Substitutions in a minibinder against a chagasin domain protein

The target was the proteinase inhibitor I42 chagasin domain-containing protein from Geobacter pickeringii, possibly just one domain of it.

Target sequence: MRLAVGETHRLRLTGRGSAGYGWEMSVTGDGEAVRVTKEFLPLPPTLPTGGPLPPGYSRDEEVVITALAPGTATVRLVQRRAWEREKPPLKELLLGVRVTGRAGGAD

Starting binder sequence: SNELVELVVQALSREYPWLTRRQLRLFRRGTRRLVRIMKRTGSKRRAERFARRFLRRVRNKLFRQYIKPAFKAFIDSLADKYGR

In silico complex, binder last:
Amino acid sequence: MRLAVGETHRLRLTGRGSAGYGWEMSVTGDGEAVRVTKEFLPLPPTLPTGGPLPPGYSRDEEVVITALAPGTATVRLVQRRAWEREKPPLKELLLGVRVTGRAGGAD
Amino acid sequence: SNELVELVVQALSREYPWLTRRQLRLFRRGTRRLVRIMKRTGSKRRAERFARRFLRRVRNKLFRQYIKPAFKAFIDSLADKYGR
């Protein structure tokens, strides 16, 4: 993907936490080119707030990629059980990010 | 193997952040026993039997429902690693 400085990209990750799978995120390349955060999405409004999740419910997560400076970075997202290091992950996503300058047209 | 137990407990805590310290300690105790059983016996069946007995003693229904699939996932992983 291509982002101008100041642009953001949001990605939704399907959760499988009830089965022990979590999403792990890492960034390689120009570490100053992007900021990447990953947070659980809010519960749907149809679920009671503050109450426990229904059994078997798995929360989705959101990754936010913010372009900070020109350069290239790769964001790797892996869905696995943290204790199963010798197995291939359930899912793997590799996101190439090219950040271009802010120059007036990025507004 | 302490590392494996802590990874499992951390995963549960991340998924269910409202679990109390006492509930997490109880879950940790169960996961430690599963590791011990699998290392000593190599028997998935014995680990599954322990998990069923452990779950019957968990009074809180929702907590029991949260940890049941976590035990199943961990037993499957331990059987791959230590199973005979």

Nothing was measured in the lab, so every structure and outcome here is a computed prediction.

The first mutant carried D76E in the binder's fourth helix, and its computed binding matched that of the starting design, which served as the reference. D76 had no steady target contact, whereas the longer glutamate formed a salt bridge with target R81. Binder L62 meanwhile lost its packing on target P55. The new charge pair brought no net benefit, and the substitution was not kept.

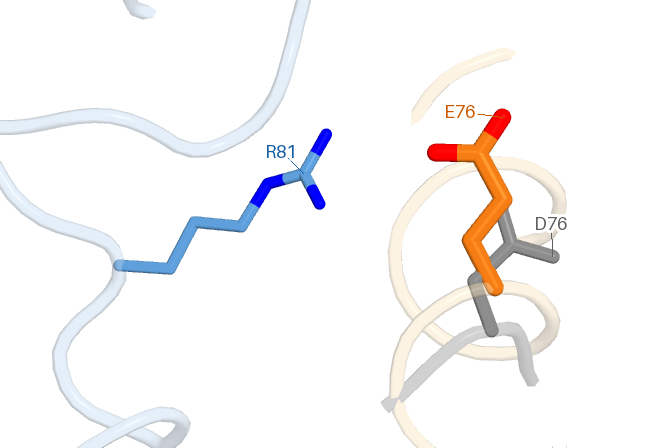
Close-up of D76E with target R81, showing the old side chain in gray, the new one in orange and the target in blue. Throughout, dashed lines are the polar contacts of just the one model drawn; the discussion ignores those that don't recur across predictions.

Y66G, in the same helix, was predicted to make a far worse binder. The tyrosine had hydrogen-bonded to the backbone of target L53, and with glycine the binder could not be placed reliably on the target. Losing the side chain probably removed an anchor, and glycine may also have loosened the helix.

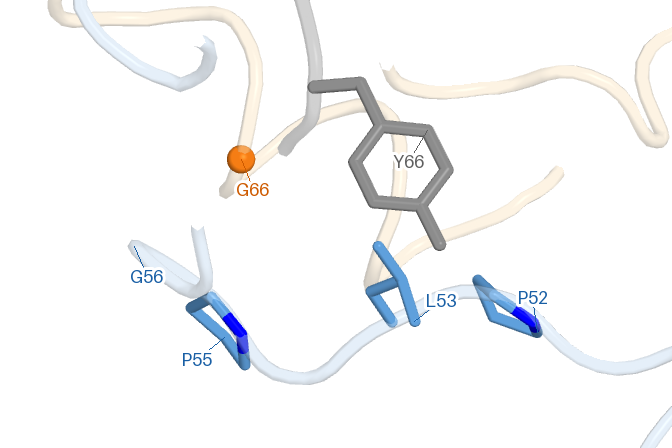
Y66G with target P52, L53, P55 and G56.

With Y16E introduced in a binder loop, predicted affinity fell sharply. Y16 had packed against target L53, but glutamate found no steady partner. Binder Y66 gained contact with target P52, while binder L62 lost target P55. A charged carboxylate was probably a poor replacement for an aromatic ring against leucine.

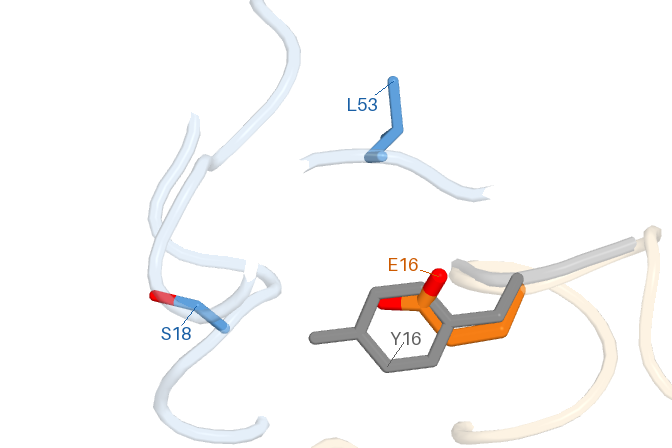
Y16E with target S18 and L53.

In silico, the affinity of L4I, in the binder's first helix, was on par with the reference. Leucine had rested on target W83, and isoleucine only grazed it. Close packing from this position therefore seemed dispensable, and the reference kept L4.

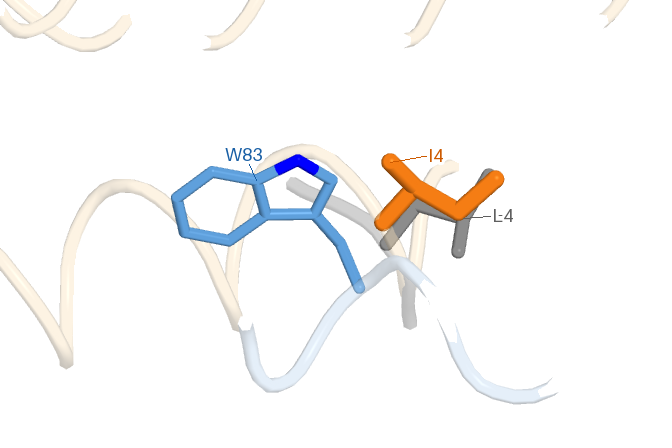
L4I with target W83.

For Q65L, in the fourth helix, computed binding was essentially unaltered. Both side chains lay against target P55, and binder Y66 added packing on target P52. The proline ring apparently accepted either a polar or a hydrophobic neighbor of this size. Q65 stayed.

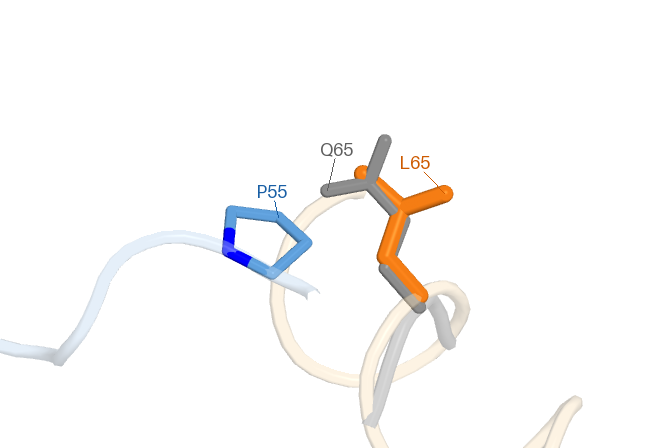
Q65L with target P55.

F74S, further along that helix, was predicted to bind much more weakly. Phenylalanine had packed on target W83, whereas serine made no lasting target contact. Binder Y66 again picked up target P52, without rescuing the mutant. A small polar side chain probably left uncovered the tryptophan surface that the ring had buried.

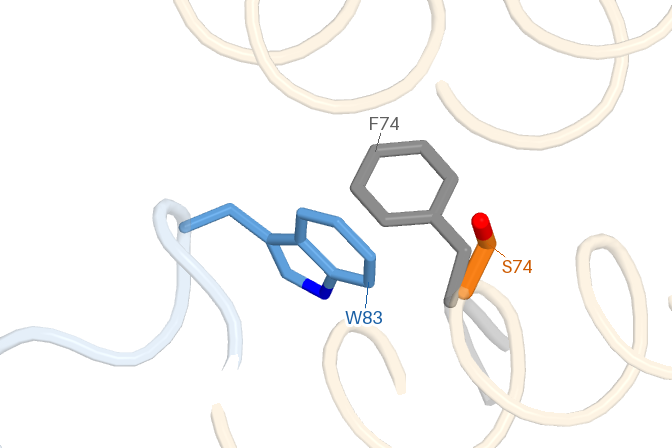
F74S with target W83.

When V8Y was introduced in the first helix, modelled affinity dropped steeply. Valine had sat against target W83, and the mutant had no dependable bound arrangement. Its contacts could not be read, but tyrosine may have been too bulky for a space that suited valine.

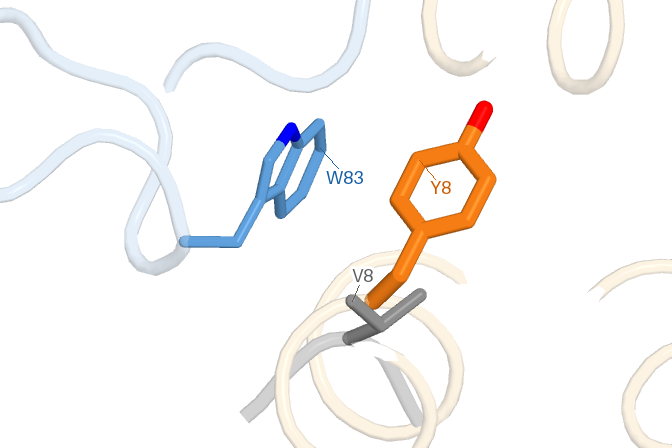
V8Y with target W83.

The computed affinity of E15Y, also in the first helix, was level with the reference. Glutamate had packed on target G17. Tyrosine kept that contact, reached target F40 and hydrogen-bonded to the backbone of target R59, while binder L7 lost its packing on target A82. There was evidently room for a ring here, but the added contacts gave no net advantage, and E15 remained.

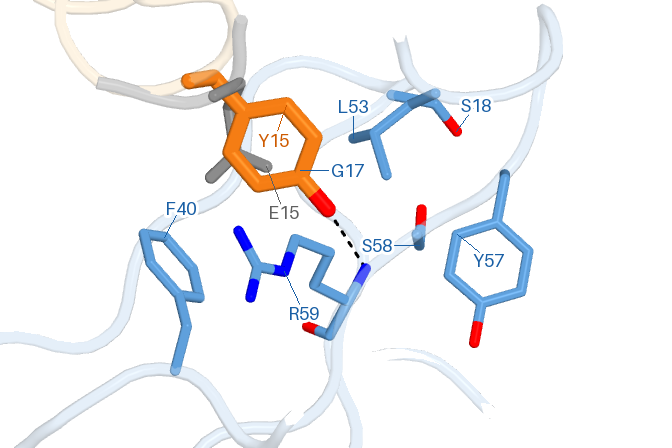
E15Y with nearby target residues, including G17, F40 and R59.

Computed binding for Y66H was weaker than for the reference. Histidine packed on target L53 but lacked the tyrosine's hydrogen bond to that residue's backbone. Binder E15 gained contact with target F40, and binder L62 lost target P55. Together with the larger loss for glycine, this suggested that a ring did part of the job and that tyrosine's longer reach and hydroxyl supplied the rest.

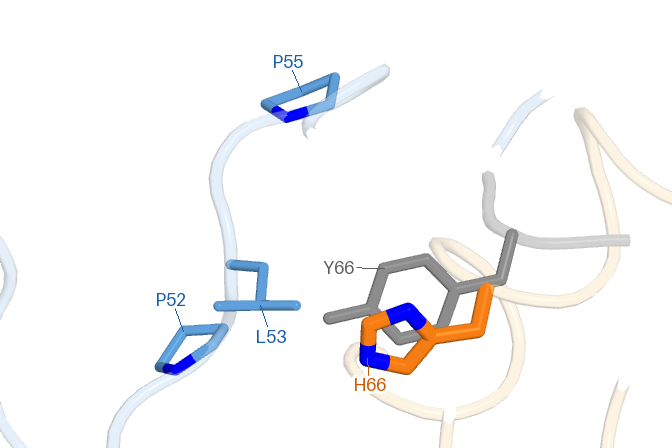
Y66H with target P52, L53 and P55.

E15K was predicted to be a much poorer binder. Lysine still packed on target G17 and added a hydrogen bond to its backbone, while binder A11 gained contact with target W83. These contacts did not explain the loss. Since uncharged tyrosine had been tolerated, the positive charge may have been at fault, perhaps through repulsion from nearby target R59.

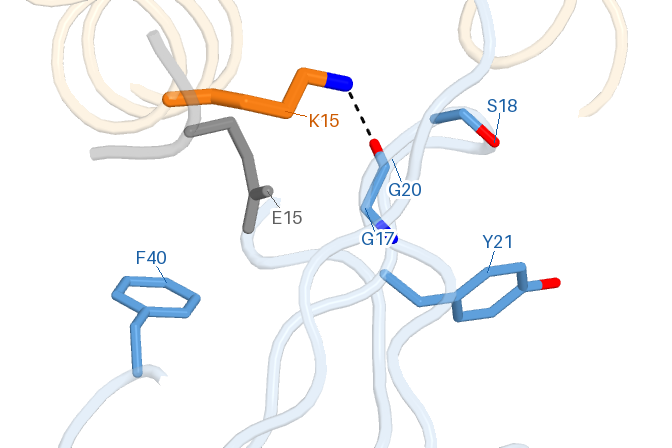
E15K with target G17, S18, G20, Y21 and F40.

With S77D in the fourth helix, predicted affinity fell a long way. Serine had hydrogen-bonded to target W83 and E84 and also packed on E84. The mutant could not be positioned with any certainty. Aspartate cannot donate a hydrogen bond as a hydroxyl does, and it probably put a negative charge too near the target's glutamate.

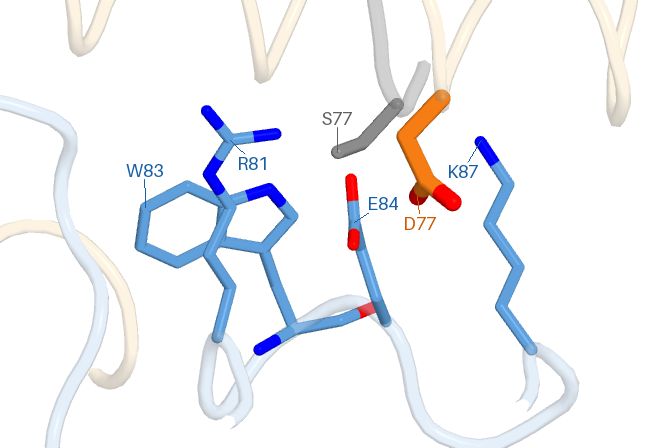
S77D with target R81, W83, E84 and K87.

In silico, A70Q, in the same helix, improved on the affinity of the reference. Alanine had made no steady target contact, whereas glutamine hydrogen-bonded to the backbone of target G17 and S18. Its length and neutral amide probably let it satisfy polar groups on a loop that alanine could not reach. This mutant became the reference.

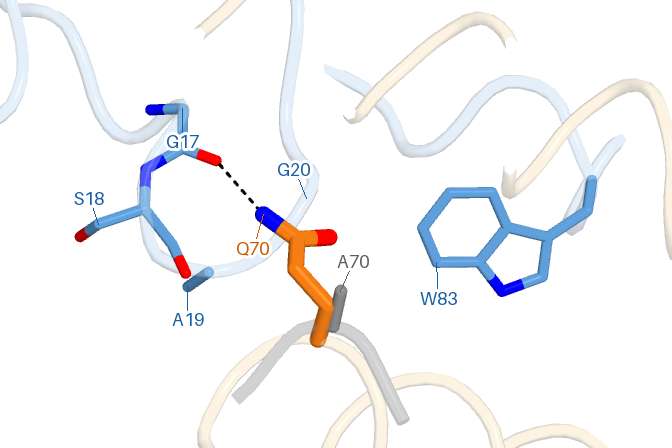
A70Q with target G17, S18, A19, G20 and W83.

For S77G, computed binding was weaker than for the new reference. Glycine lost serine's hydrogen bonds to target W83 and E84 and only brushed E84, while binder L7 lost its packing on target W83. With both glycine and aspartate faring worse than serine, this position seemed to need a small, neutral hydrogen-bonding side chain.

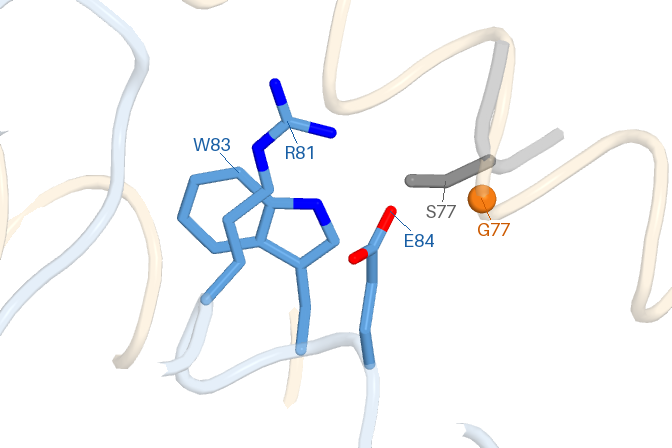
S77G with target R81, W83 and E84.

E15Q was predicted to be a neutral change. In this reference, E15 packed on target G17 and made a backbone hydrogen bond to target R59, and glutamine retained only the packing. As with tyrosine, giving up the negative charge seemed to cost nothing, which fitted the idea that lysine had suffered from its positive charge. E15Q was not adopted.

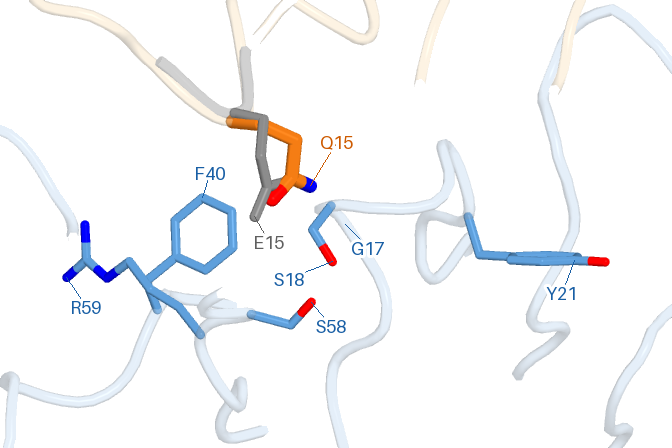
E15Q with nearby target residues, including G17, F40 and R59.

With F74K introduced, modelled affinity fell heavily. Phenylalanine had packed on target W83, and the lysine mutant had no reliable placement. Lysine can lie against a tryptophan ring, but neither its long charged chain nor the short serine had replaced phenylalanine. A broad hydrophobic face was probably what this position needed.

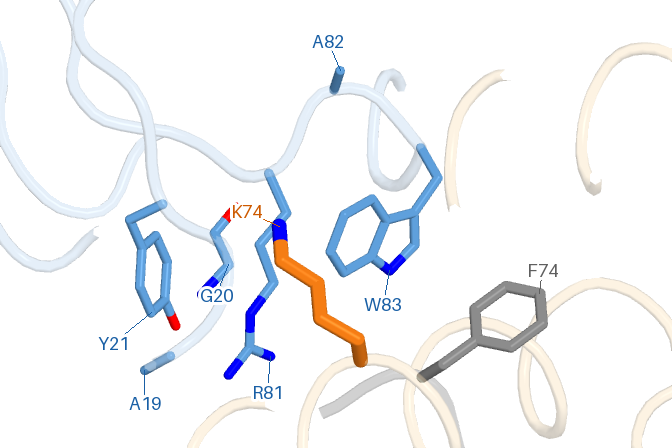
F74K laid onto the earlier design's pose, with target residues including R81, A82 and W83.

The computed affinity of Q70E declined far below that of the reference. Glutamine had hydrogen-bonded to the backbone of target G17 and S18, and glutamate left the bound arrangement uncertain. The two have nearly the same shape, but glutamate is charged and cannot donate a hydrogen bond. Because even alanine had supported a bound complex, a carboxylate against this loop was probably harmful in itself.

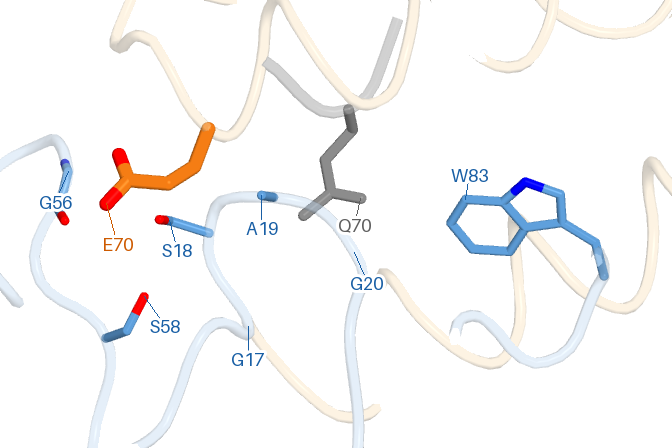
Q70E laid onto the earlier design's pose, with target residues including G17, S18, A19 and G20.

Computed binding for D80E, toward the end of the fourth helix, was unchanged. Both acids formed a salt bridge with target K87, whose flexible side chain could presumably accommodate either length. The reference kept D80.

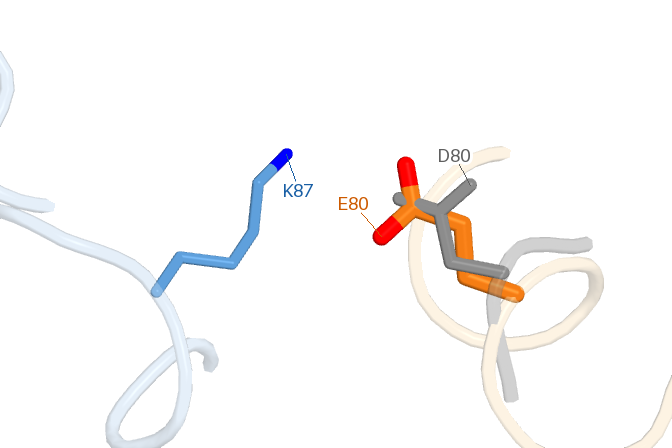
D80E with target K87.

P69R, in the fourth helix, was predicted to make a better binder. Proline had made only glancing contact with target S18, whereas arginine packed on target G56. Binder Q70 lost its hydrogen bond to target S18, and binder A73 lost packing on target R81. The gain may have come from the new contact, from removing a proline that strained the helix, or from both. The mutant, carrying A70Q and P69R, became the reference.

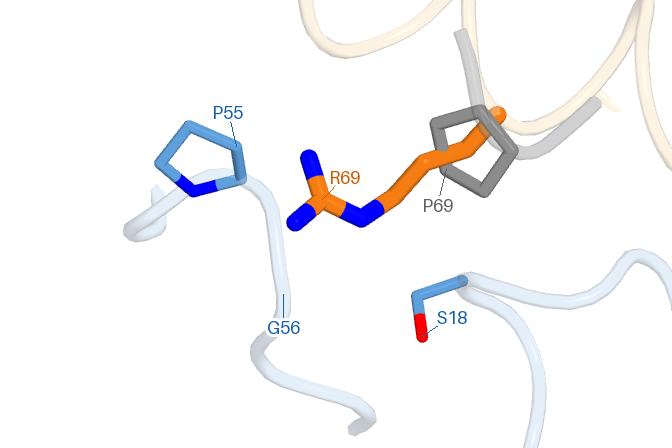
P69R with target S18, P55 and G56.

With E15Q introduced into this reference, predicted affinity held steady. Glutamate and glutamine both packed on target G17, again suggesting that the negative charge was unnecessary. The substitution was not carried forward.

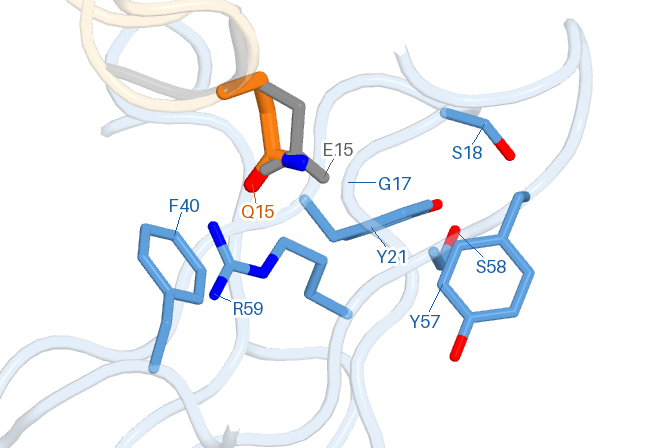
E15Q with nearby target residues, including G17, S18, F40 and R59.

The best design overall was the starting binder with P69R and A70Q. It was predicted to bind better than the start, and its interface was modelled with confidence.

Final binder sequence: SNELVELVVQALSREYPWLTRRQLRLFRRGTRRLVRIMKRTGSKRRAERFARRFLRRVRNKLFRQYIKRQFKAFIDSLADKYGR

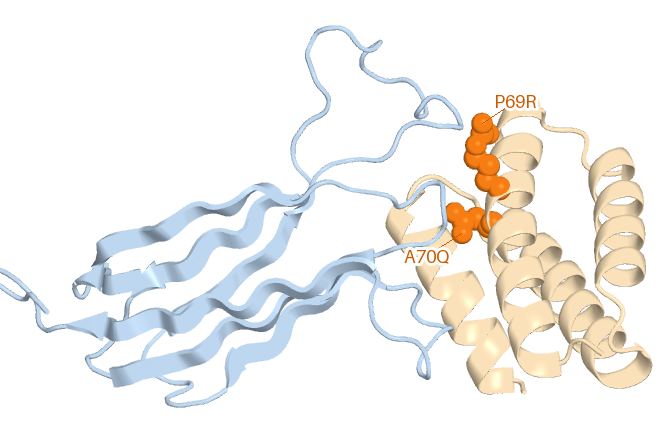
The whole final complex, with the target in pale blue, the binder in pale orange and the side chains that differ from the start as orange spheres.

The predictions favor a binder that covers target W83 with well-fitted hydrophobic side chains. Binder L4, L7, V8 and F74 all packed there, with a large hydrophobic ring favored at 74, a compact side chain at 8 and some latitude at 4. Beside them, binder position 77 preferred serine, which hydrogen-bonded to target W83 and E84. On the target loop from P52 to G56, the predictions favor tyrosine at binder positions 16 and 66, the first packing on target L53 and the second bonding to its backbone. Binder W18 and L62 also packed on this loop but were never substituted. The predicted gains came from glutamine at binder position 70, reaching the backbone of target G17, and from arginine in place of proline at 69, lying against target G56.

The predictions argue against acids at binder positions 16, 70 and 77, lysine at 15, serine or lysine at 74, tyrosine at 8, histidine at 66, and glycine at 66 or 77. They leave freedom for glutamine or tyrosine at 15, leucine at 65, and either acid at 76 and 80, where the substitutions brought no expected gain in affinity even when they added contacts.